The binder covered a patch of strands, loops and a helix on an ACT domain-containing protein from an unclassified Hydrogenophaga. One side of the patch offered small polar and nonpolar side chains, while the helical side mixed charges with exposed leucines.

Target sequence: MPAEHHLPTLLKQMAPSVHPEVFVFCCFSNGRLPEALSPVGSFHEPEGLTAIVPLRQAQALGLAFQFESRMVTLTIHSALDAVGFLARISAALASQGIACNVVSAFHHDHLFVPRDRLDDALRALDELSRSG

Starting antibody Fv: VH: EVQLVESGGGLVQPGGSLRLSCAASGFNINVNAIHWVRQAPGKGLEWVGWIWPEVGSTDYADSVKGRFTISADTSKNTAYLQMNSLRAEDTAVYYCARERYVFDYWGQGTLVTVSS VL: DIQMTQSPSSLSASVGDRVTITCRASQDIKKELAWYQQKPGKAPKLLIYSASRLHSGVPSRFSGSGSGTDFTLTISSLQPEDFATYYCQQSYDPPGTFGQGTKVEIK

This is the structural model for those sequences.
């Protein structure tokens, strides 16, 4: 599918899909990812390697973690250079007091929202999709 | 329109193997969770496992761990349930279902009977 | 795992009756509860998600309420096509677990 650039189309057709796992953010100060982890995303920072991993994996390895979250994948194929999509999403969630960490990947935007706020986040996205 | 169609059910002896298919249309399975849920005759719904096909991550109910494997072929838009070491208690109708936030679409089910 | 307990396990009712089914979670699941309807020989169908939101195409006589641990499905005026088994399911903590079902039978 070609990537979508048109903001009204992105908003109307974002079609969120919630991953079944609970995810957490870990940091590895030595910059190395343990073999047993299957991150959905990672980022090298001066403080170490940030990795977003299933809670069950972090718990099995006894890792420190933050931000128990659900991953909401926006199933529309969004262009990396599209303008306004994440801005509208972030504003809608912020207006409801919902934290959101975003990974804008090659094909999709993935939202990480607090596990206790998932229903509220999905309602906010649905309202945004209708109101455009 | 979104549709899921299970196939591959049948009669199998205890200890045998069977592979079920879940063919999806109207959406791509690769960024959606596909679940298998079973229902023994006259009983309630029992979750079996899920796959997130993009990366092939899976999870399983304790009752089937080590015996059942869920896989997907995204080029065919199809998920699979490989059932090995089958037991009489595995007798059930097997459904596949899409989860975006809840199980919003289910297939019609396919019957697996495990008996001598 | 979060256990889901439905009450009653079955009930008999007449067309036009108001029917109430409850579902209790073993721990706080916020509003992450769905209700499904299943007729004999058919796959389950989604009725309600997020405790109270009707799925597209579901008649307005169906409603859901509750949060935390106690949830209710209500059918305001039972119709002949509503005789079925109803299941709740939590989606707060993987794996999502189902209640044992409530069978609604014609009186």
């Amino acid at each position: 599918m070609p990537a979508e650039h048109h903001l009204p189309t992105l908003l109307k057709q974002m079609a969120p899909s919630v991953h079944p796992e609970v995810f957490v953010f870990c940091c590895f100060s030595n910059g190395r990812l343990p073999e047993a982890l299957s991150p959905v995303g990672s980022f090298h920072e001066p403080e170490g390697l940030t990795a977003i991993v299933p809670l069950r994996q972090a718990q099995a390895l006894g890792l420190a973690f933050q931000f128990e979250s659900r991953m909401v994948t926006l199933t529309i194929h969004s262009a990396l250079d599209a303008v306004g999509f994440l801005a509208r999403i972030s504003a809608a969630l912020a207006s409801q007091g919902i934290a959101c960490n975003v990974v804008s990947a090659f094909h999709h935007d993935h939202l990480f929202v607090p596990r206790d706020r998932l229903d509220d986040a999905l309602r906010a996205l649905d309202e945004l999709s209708r109101s455009g | 329109e979104v549709q899921l169609v299970e196939s591959g059910g049948g009669l199998v002896q205890p200890g045998g193997s069977l592979r079920l298919s879940c063919a999806a249309s109207g959406f791509n399975i690769n960024v959606n969770a596909i679940h298998w849920v079973r229902q023994a005759p006259g009983k309630g719904l029992e979750w079996v496992g899920w796959i997130w096909p993009e990366v092939g991550s899976t999870d399983y109910a304790d009752s089937v761990k080590g015996r059942f494997t869920i896989s997907a072929d995204t080029s065919k838009n199809t998920a699979y349930l490989q059932m090995n070491s089958l037991r009489a208690e595995d007798t059930a109708v097997y459904y596949c279902a899409r989860e975006r936030y809840v199980f919003d679409y289910w297939g019609q089910g396919t019957l697996v009977t495990v008996s001598s | 795992d979060i256990q889901m307990t439905q009450s009653p396990s079955s009930l008999s009712a007449s067309v036009g009756d108001r029917v109430t089914i409850t579902c209790r979670a073993s721990q706080d699941i916020k509003k992450e509860l769905a209700w499904y309807q299943q007729k004999p020989g058919k796959a389950p169908k989604l009725l309600i998600y997020s405790a109270s939101r009707l799925h597209s195409g579901v008649p307005s006589r169906f409603s859901g309420s509750g949060s935390g641990t106690d949830f209710t499905l209500t059918i305001s005026s039972l119709q002949p096509e509503d005789f079925a088994t109803y299941y709740c399911q939590q989606s707060y903590d993987p794996p999502g677990t189902f209640g044992q079902g409530t069978k609604v039978e014609i009186k």

All structures and outcomes described here were computed predictions, unverified by experiment. Binder residues are marked HC or LC for the heavy or light chain and numbered sequentially along each, and unmarked residues belong to the target. Each variant was compared with the baseline, the best design up to that point.

Grafting HC Asn32→Thr/HC Trp50→Pro onto the starting design greatly loosened its predicted grip. HC Asn32 had hydrogen-bonded to Ser17, and HC Trp50 had rested against His19, Pro20 and Glu21. The variant could not be placed reliably on the target, so its contacts were unknown. Proline removed a broad aromatic surface and may also have distorted the strand leading into CDR-H2.

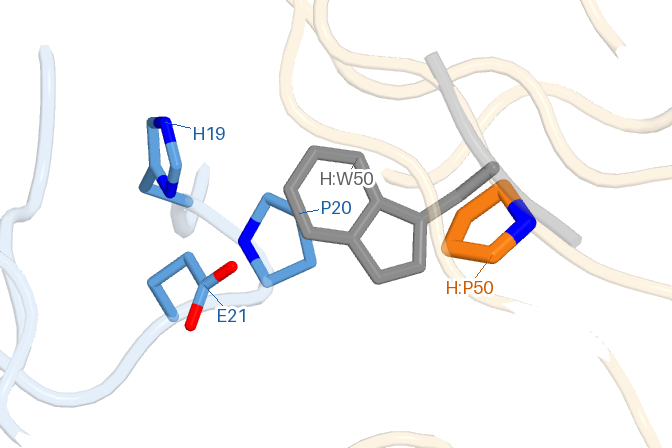
HC Trp50→Pro is shown with the old side chain in gray, the new one in orange, and target His19, Pro20 and Glu21 in blue. Dashes in these pictures mark polar contacts in a single prediction; the discussion ignores those that don't recur across predictions.

HC Trp52→Tyr/LC Lys30→Arg appeared to impair modelled binding. The tyrosine still touched His19 and Pro20 and hydrogen-bonded to Thr73, but lacked the tryptophan's contact with Val18. Nearby, HC Val31 lost Thr73 and His108, and HC Asn32 lost its bond to Ser17. These losses apparently outweighed the salt bridge that LC Arg30 added to an existing contact with Asp116.

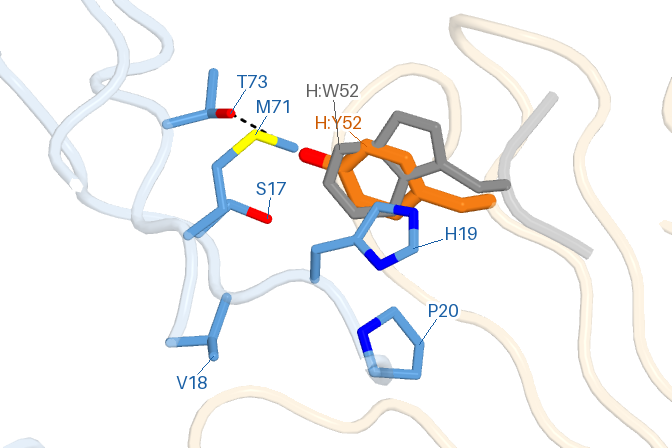
HC Trp52→Tyr is shown among target Val18, His19, Pro20 and Thr73.

For HC Ser57→Asp/HC Glu99→Gln/HC Tyr101→Val, predicted binding improved, and this variant became the baseline. HC Gln99 hydrogen-bonded to the backbone of Val18, which the glutamate had only brushed; an amide can donate such a bond where a carboxylate cannot. HC Val101 lay against Leu118 and Asp119 instead of Leu122. The smaller residue may have made room for HC Arg100, which traded its backbone bond to Val18 for contact with Leu122 and a salt bridge to Asp126. HC Asp57, like the serine, only grazed His19. No swap could be credited alone.

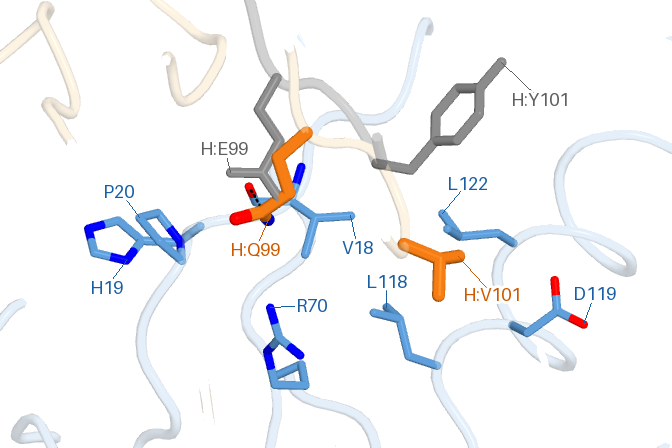
HC Tyr101→Val and HC Glu99→Gln are shown with target Val18, Leu118, Asp119 and Leu122.

With HC Asp59→Tyr/LC Arg53→Tyr introduced, computed affinity fell. HC Tyr59 made fuller contact with Arg56 than the aspartate had. LC Tyr53 replaced a close approach of like charges at Arg123 with a hydrogen bond, but gave up salt bridges to Asp119 and Asp120. HC Arg100 also left Leu122. Pairing with the helix's acidic residues may have mattered more than relieving the repulsion.

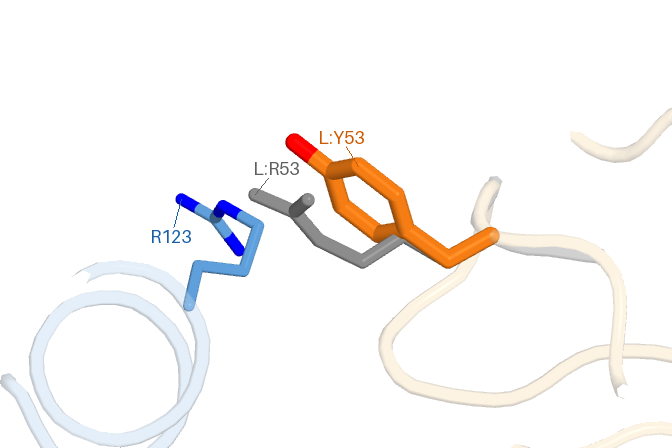
LC Arg53→Tyr is shown beside target Arg123, with the old binder laid onto the new pose.

HC Val31→Asn/HC Glu54→Leu made the binder stickier toward the target in the prediction, and both swaps entered the baseline. HC Glu54 had lacked a steady partner, whereas leucine settled against Thr73 and Thr75, whose methyl groups suit a nonpolar neighbor. HC Asn31 hydrogen-bonded to Thr75, where valine had simply rested, and the backbone bond to Ser17 passed to HC Asn30. HC Trp52 gained a bond to Ser17 and contact with Met71. Together these gains seemed to outweigh the lost bonds from HC Gln99 to Val18 and from LC Ser50 to Asp119.

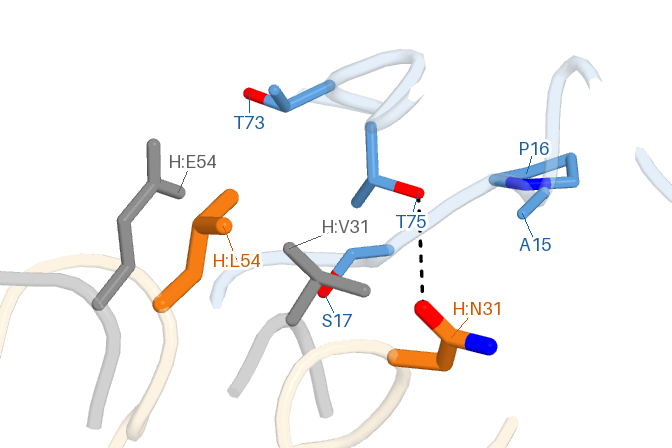
HC Val31→Asn and HC Glu54→Leu are shown near target Ser17, Thr73 and Thr75, with the old binder laid onto the new pose.

Adding HC Asp59→Asn/LC Arg53→Lys left the predicted grip about the same, and the baseline was kept. Lysine preserved both salt bridges to Asp119 and Asp120, suggesting that either positive side chain could serve. HC Asn59 removed a like charge near Glu21 but made only glancing contacts.

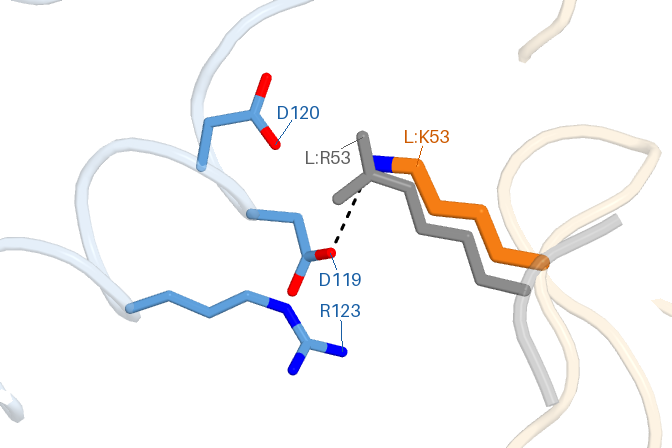
LC Arg53→Lys is shown with target Asp119, Asp120 and Arg123.

HC Asp57→Ile/LC Arg53→Gln/LC Tyr92→Arg appeared to weaken computed binding. Isoleucine touched His19 but could not keep the hydrogen bond that HC Asp57 made in this baseline. LC Gln53 lost both salt bridges and found no stable partner. LC Arg92 kept the backbone bond to Arg115 and paired with Asp116, but brought a positive charge close to Arg115. The new ion pair probably did not repay these costs.

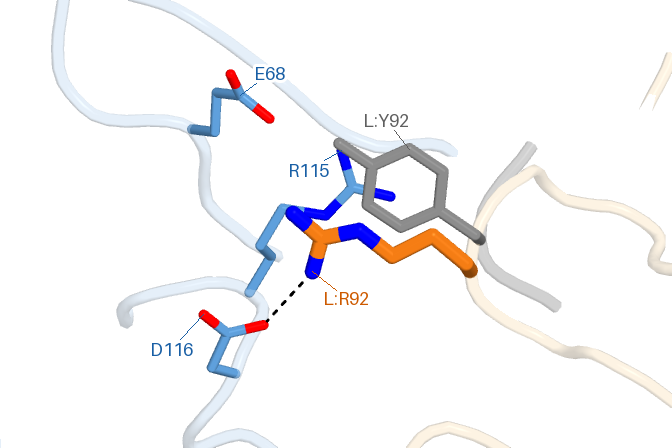
LC Tyr92→Arg is shown with target Glu68, Arg115 and Asp116.

For HC Ala33→Val/LC Pro95→Gly, predicted binding deteriorated. Valine met Pro20 as alanine had, and neither residue at LC position 95 held a steady contact. However, HC Asn30 lost its bond to Ser17, HC Trp52 its packing there, and HC Trp50 its contact with His19. The branched valine may have crowded its neighbors, or glycine may have loosened CDR-L3.

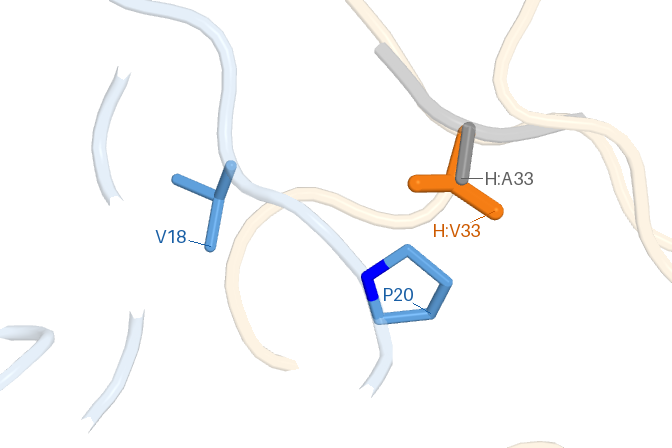
HC Ala33→Val is shown beside target Val18 and Pro20.

With HC Asp57→Glu/HC Asp59→Pro/LC Arg53→Tyr in place, modelled affinity fell sharply. The longer HC Glu57 lost the bond to His19, and LC Tyr53 again exchanged the salt bridges for a bond to Arg123. HC Pro59 removed the charge near Glu21 and hardly reached it. Proline may have disturbed the CDR-H2 hairpin, since HC Trp50 and HC Trp52 also shed contacts.

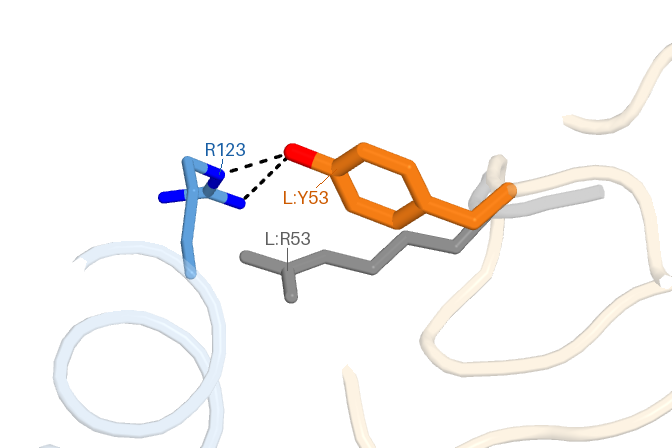
LC Arg53→Tyr is shown next to target Arg123, with the old binder superimposed on the new pose.

HC Asn32→Thr/HC Trp50→Ile/LC Arg53→Lys rendered the binder less sticky in the prediction. HC position 32 stayed at the fringe of Ser17, and lysine again kept the salt bridges. HC Ile50 reached only Pro20, where tryptophan had also covered His19 and Glu21. That smaller footprint was the likeliest cause, although it was not tested alone.

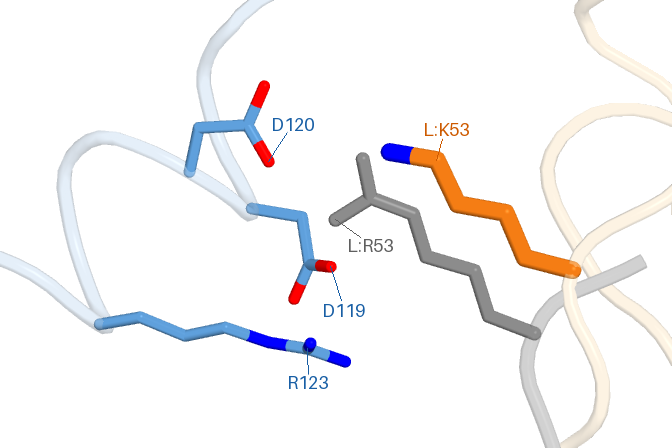
LC Arg53→Lys is shown near target Asp119, Asp120 and Arg123.

Grafting LC Tyr49→Asn/LC Pro94→Glu onto the baseline left its computed grip essentially unchanged, and neither swap was kept. The framework residue LC Asn49 retained a hydrogen bond to Asp119, without the ring's packing or its bond to Arg123. LC Glu94 gave up Val22 and only skimmed Arg56. The lost contacts may have been minor, or offset by HC Val101 regaining Leu118.

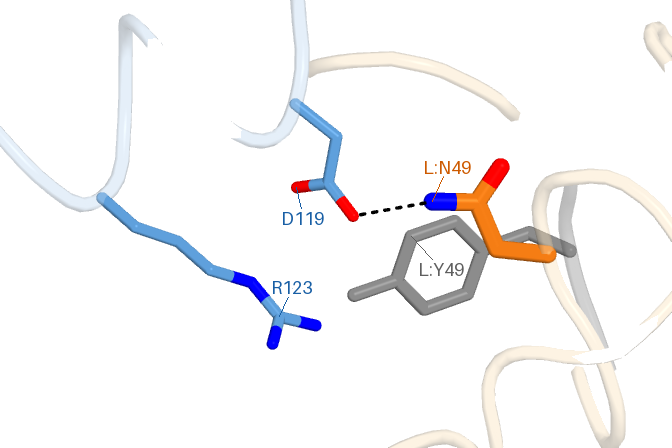
LC Tyr49→Asn is shown with target Asp119 and Arg123.

HC Trp50→Phe/LC Tyr49→Gln/LC Pro94→Trp appeared to impair predicted binding. LC Gln49 kept the bond to Asp119, much as asparagine had, and LC Trp94 touched Pro20 instead of Val22. HC Phe50, like isoleucine, covered Pro20 alone. This suggested that the position needed the breadth of tryptophan, beyond simply being aromatic.

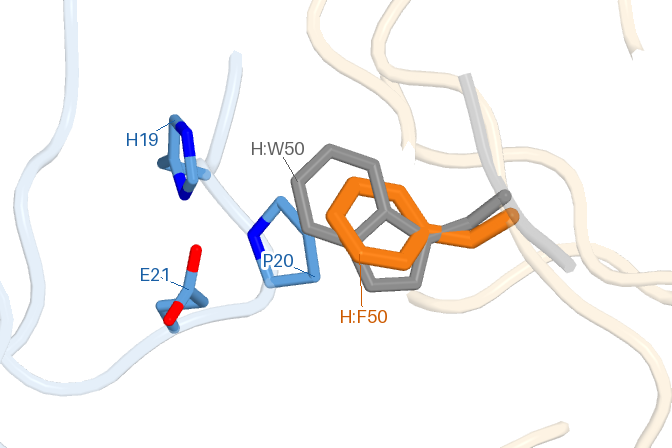
HC Trp50→Phe is shown against target His19, Pro20 and Glu21.

For HC Trp52→Gly/LC Ser91→Gln/LC Tyr92→Trp, modelled binding persisted at about the same level, and the baseline stood. Glycine only brushed Pro20, abandoning the tryptophan's spread over Ser17 through Pro20, Met71 and Thr73. LC position 91 remained peripheral, while LC Trp92 kept its hold on Arg115 and added Asp116. HC Pro53 and HC Asp57 settled against His19, and HC Asp59 paired with Arg56. These gains may have compensated, but the contacts did not fully explain why so large a loss was tolerated.

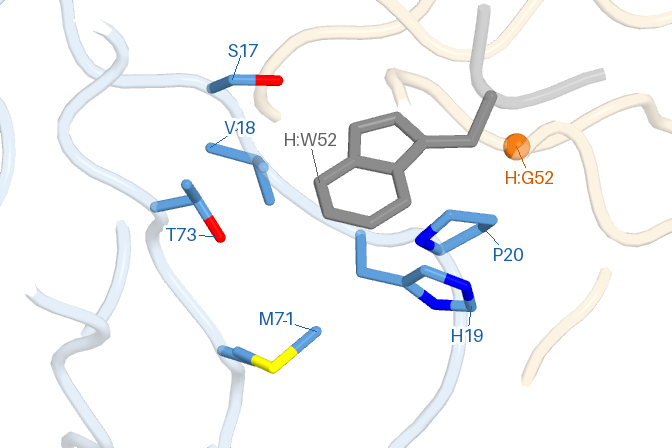
HC Trp52→Gly is shown with target Ser17 through Pro20, Met71 and Thr73.

With HC Asn31→Val/HC Trp52→Phe introduced, predicted affinity dropped. Valine took back the backbone bond to Ser17 from HC Asn30 but lost the hydrogen bond to Thr75, and HC Leu54 slipped off that threonine. Phenylalanine kept Val18, His19 and Pro20 while losing Ser17, Met71 and Thr73. Thinner coverage of the strands was a plausible cause, to which either swap could have contributed.

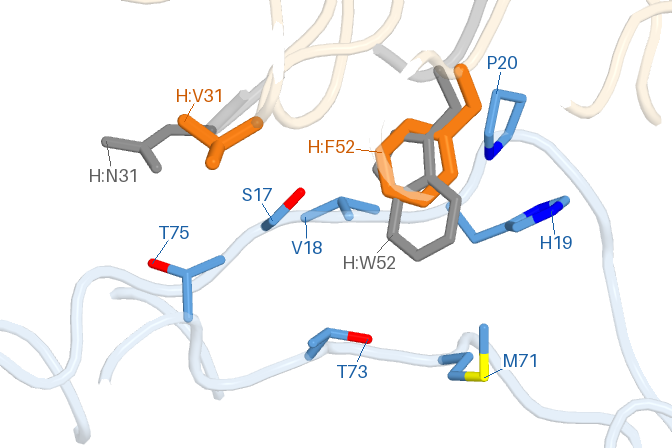
HC Trp52→Phe and HC Asn31→Val are shown with target Ser17 through Pro20, Met71, Thr73 and Thr75.

HC Asn32→His/HC Val101→Pro left the binder less sticky as computed. Histidine, like asparagine, scarcely reached Ser17. Proline only grazed Leu118 and Asp119, where valine had sat against Asp119, and LC Arg53 lost its packing there too. Proline's constrained backbone may have worsened the fit of CDR-H3 to the helix.

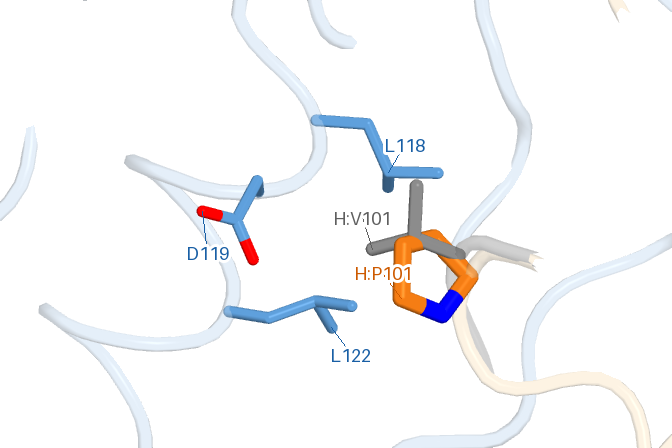
HC Val101→Pro is shown with target Leu118, Asp119 and Leu122.

The best design overall carried HC Val31→Asn/HC Glu54→Leu/HC Ser57→Asp/HC Glu99→Gln/HC Tyr101→Val, with the light chain unchanged. It was predicted to bind far better than the start, through a confidently modelled interface.

Final sequence: VH: EVQLVESGGGLVQPGGSLRLSCAASGFNINNNAIHWVRQAPGKGLEWVGWIWPLVGDTDYADSVKGRFTISADTSKNTAYLQMNSLRAEDTAVYYCARQRVVFDYWGQGTLVTVSS VL: DIQMTQSPSSLSASVGDRVTITCRASQDIKKELAWYQQKPGKAPKLLIYSASRLHSGVPSRFSGSGSGTDFTLTISSLQPEDFATYYCQQSYDPPGTFGQGTKVEIK

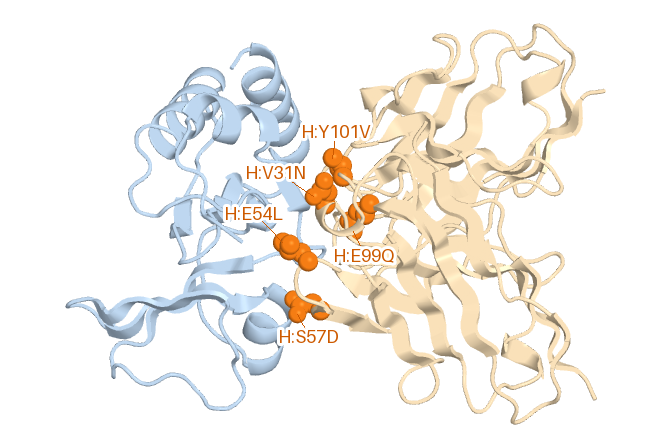
The final complex is shown with the target in pale blue, the binder in pale orange, and side chains that differ from the start as orange spheres.

Because swaps always came in groups, the preferences of single positions remained inferences. Around Pro20, the predictions favored a broad tryptophan at HC position 50 and a small alanine at HC position 33. Nearby they favored nonpolar HC Leu54 on Thr73 and Thr75, with short hydrogen-bonding side chains at HC Asn31 for Thr75 and HC Asp57 for His19. HC Trp52 fared better than variants with smaller rings, although glycine was tolerated in one combination. Toward the helix, they favored compact HC Val101 alongside neutral HC Gln99, with HC Arg100 reaching Asp126, a positive charge at LC position 53 for Asp119 and Asp120, and an aromatic at LC position 92 against Arg115.

The predictions disfavored variants that shrank HC Trp50, neutralized LC Arg53, or put proline at HC position 50, 59 or 101. An added salt bridge to Asp116 did not rescue variants that gave up contacts elsewhere.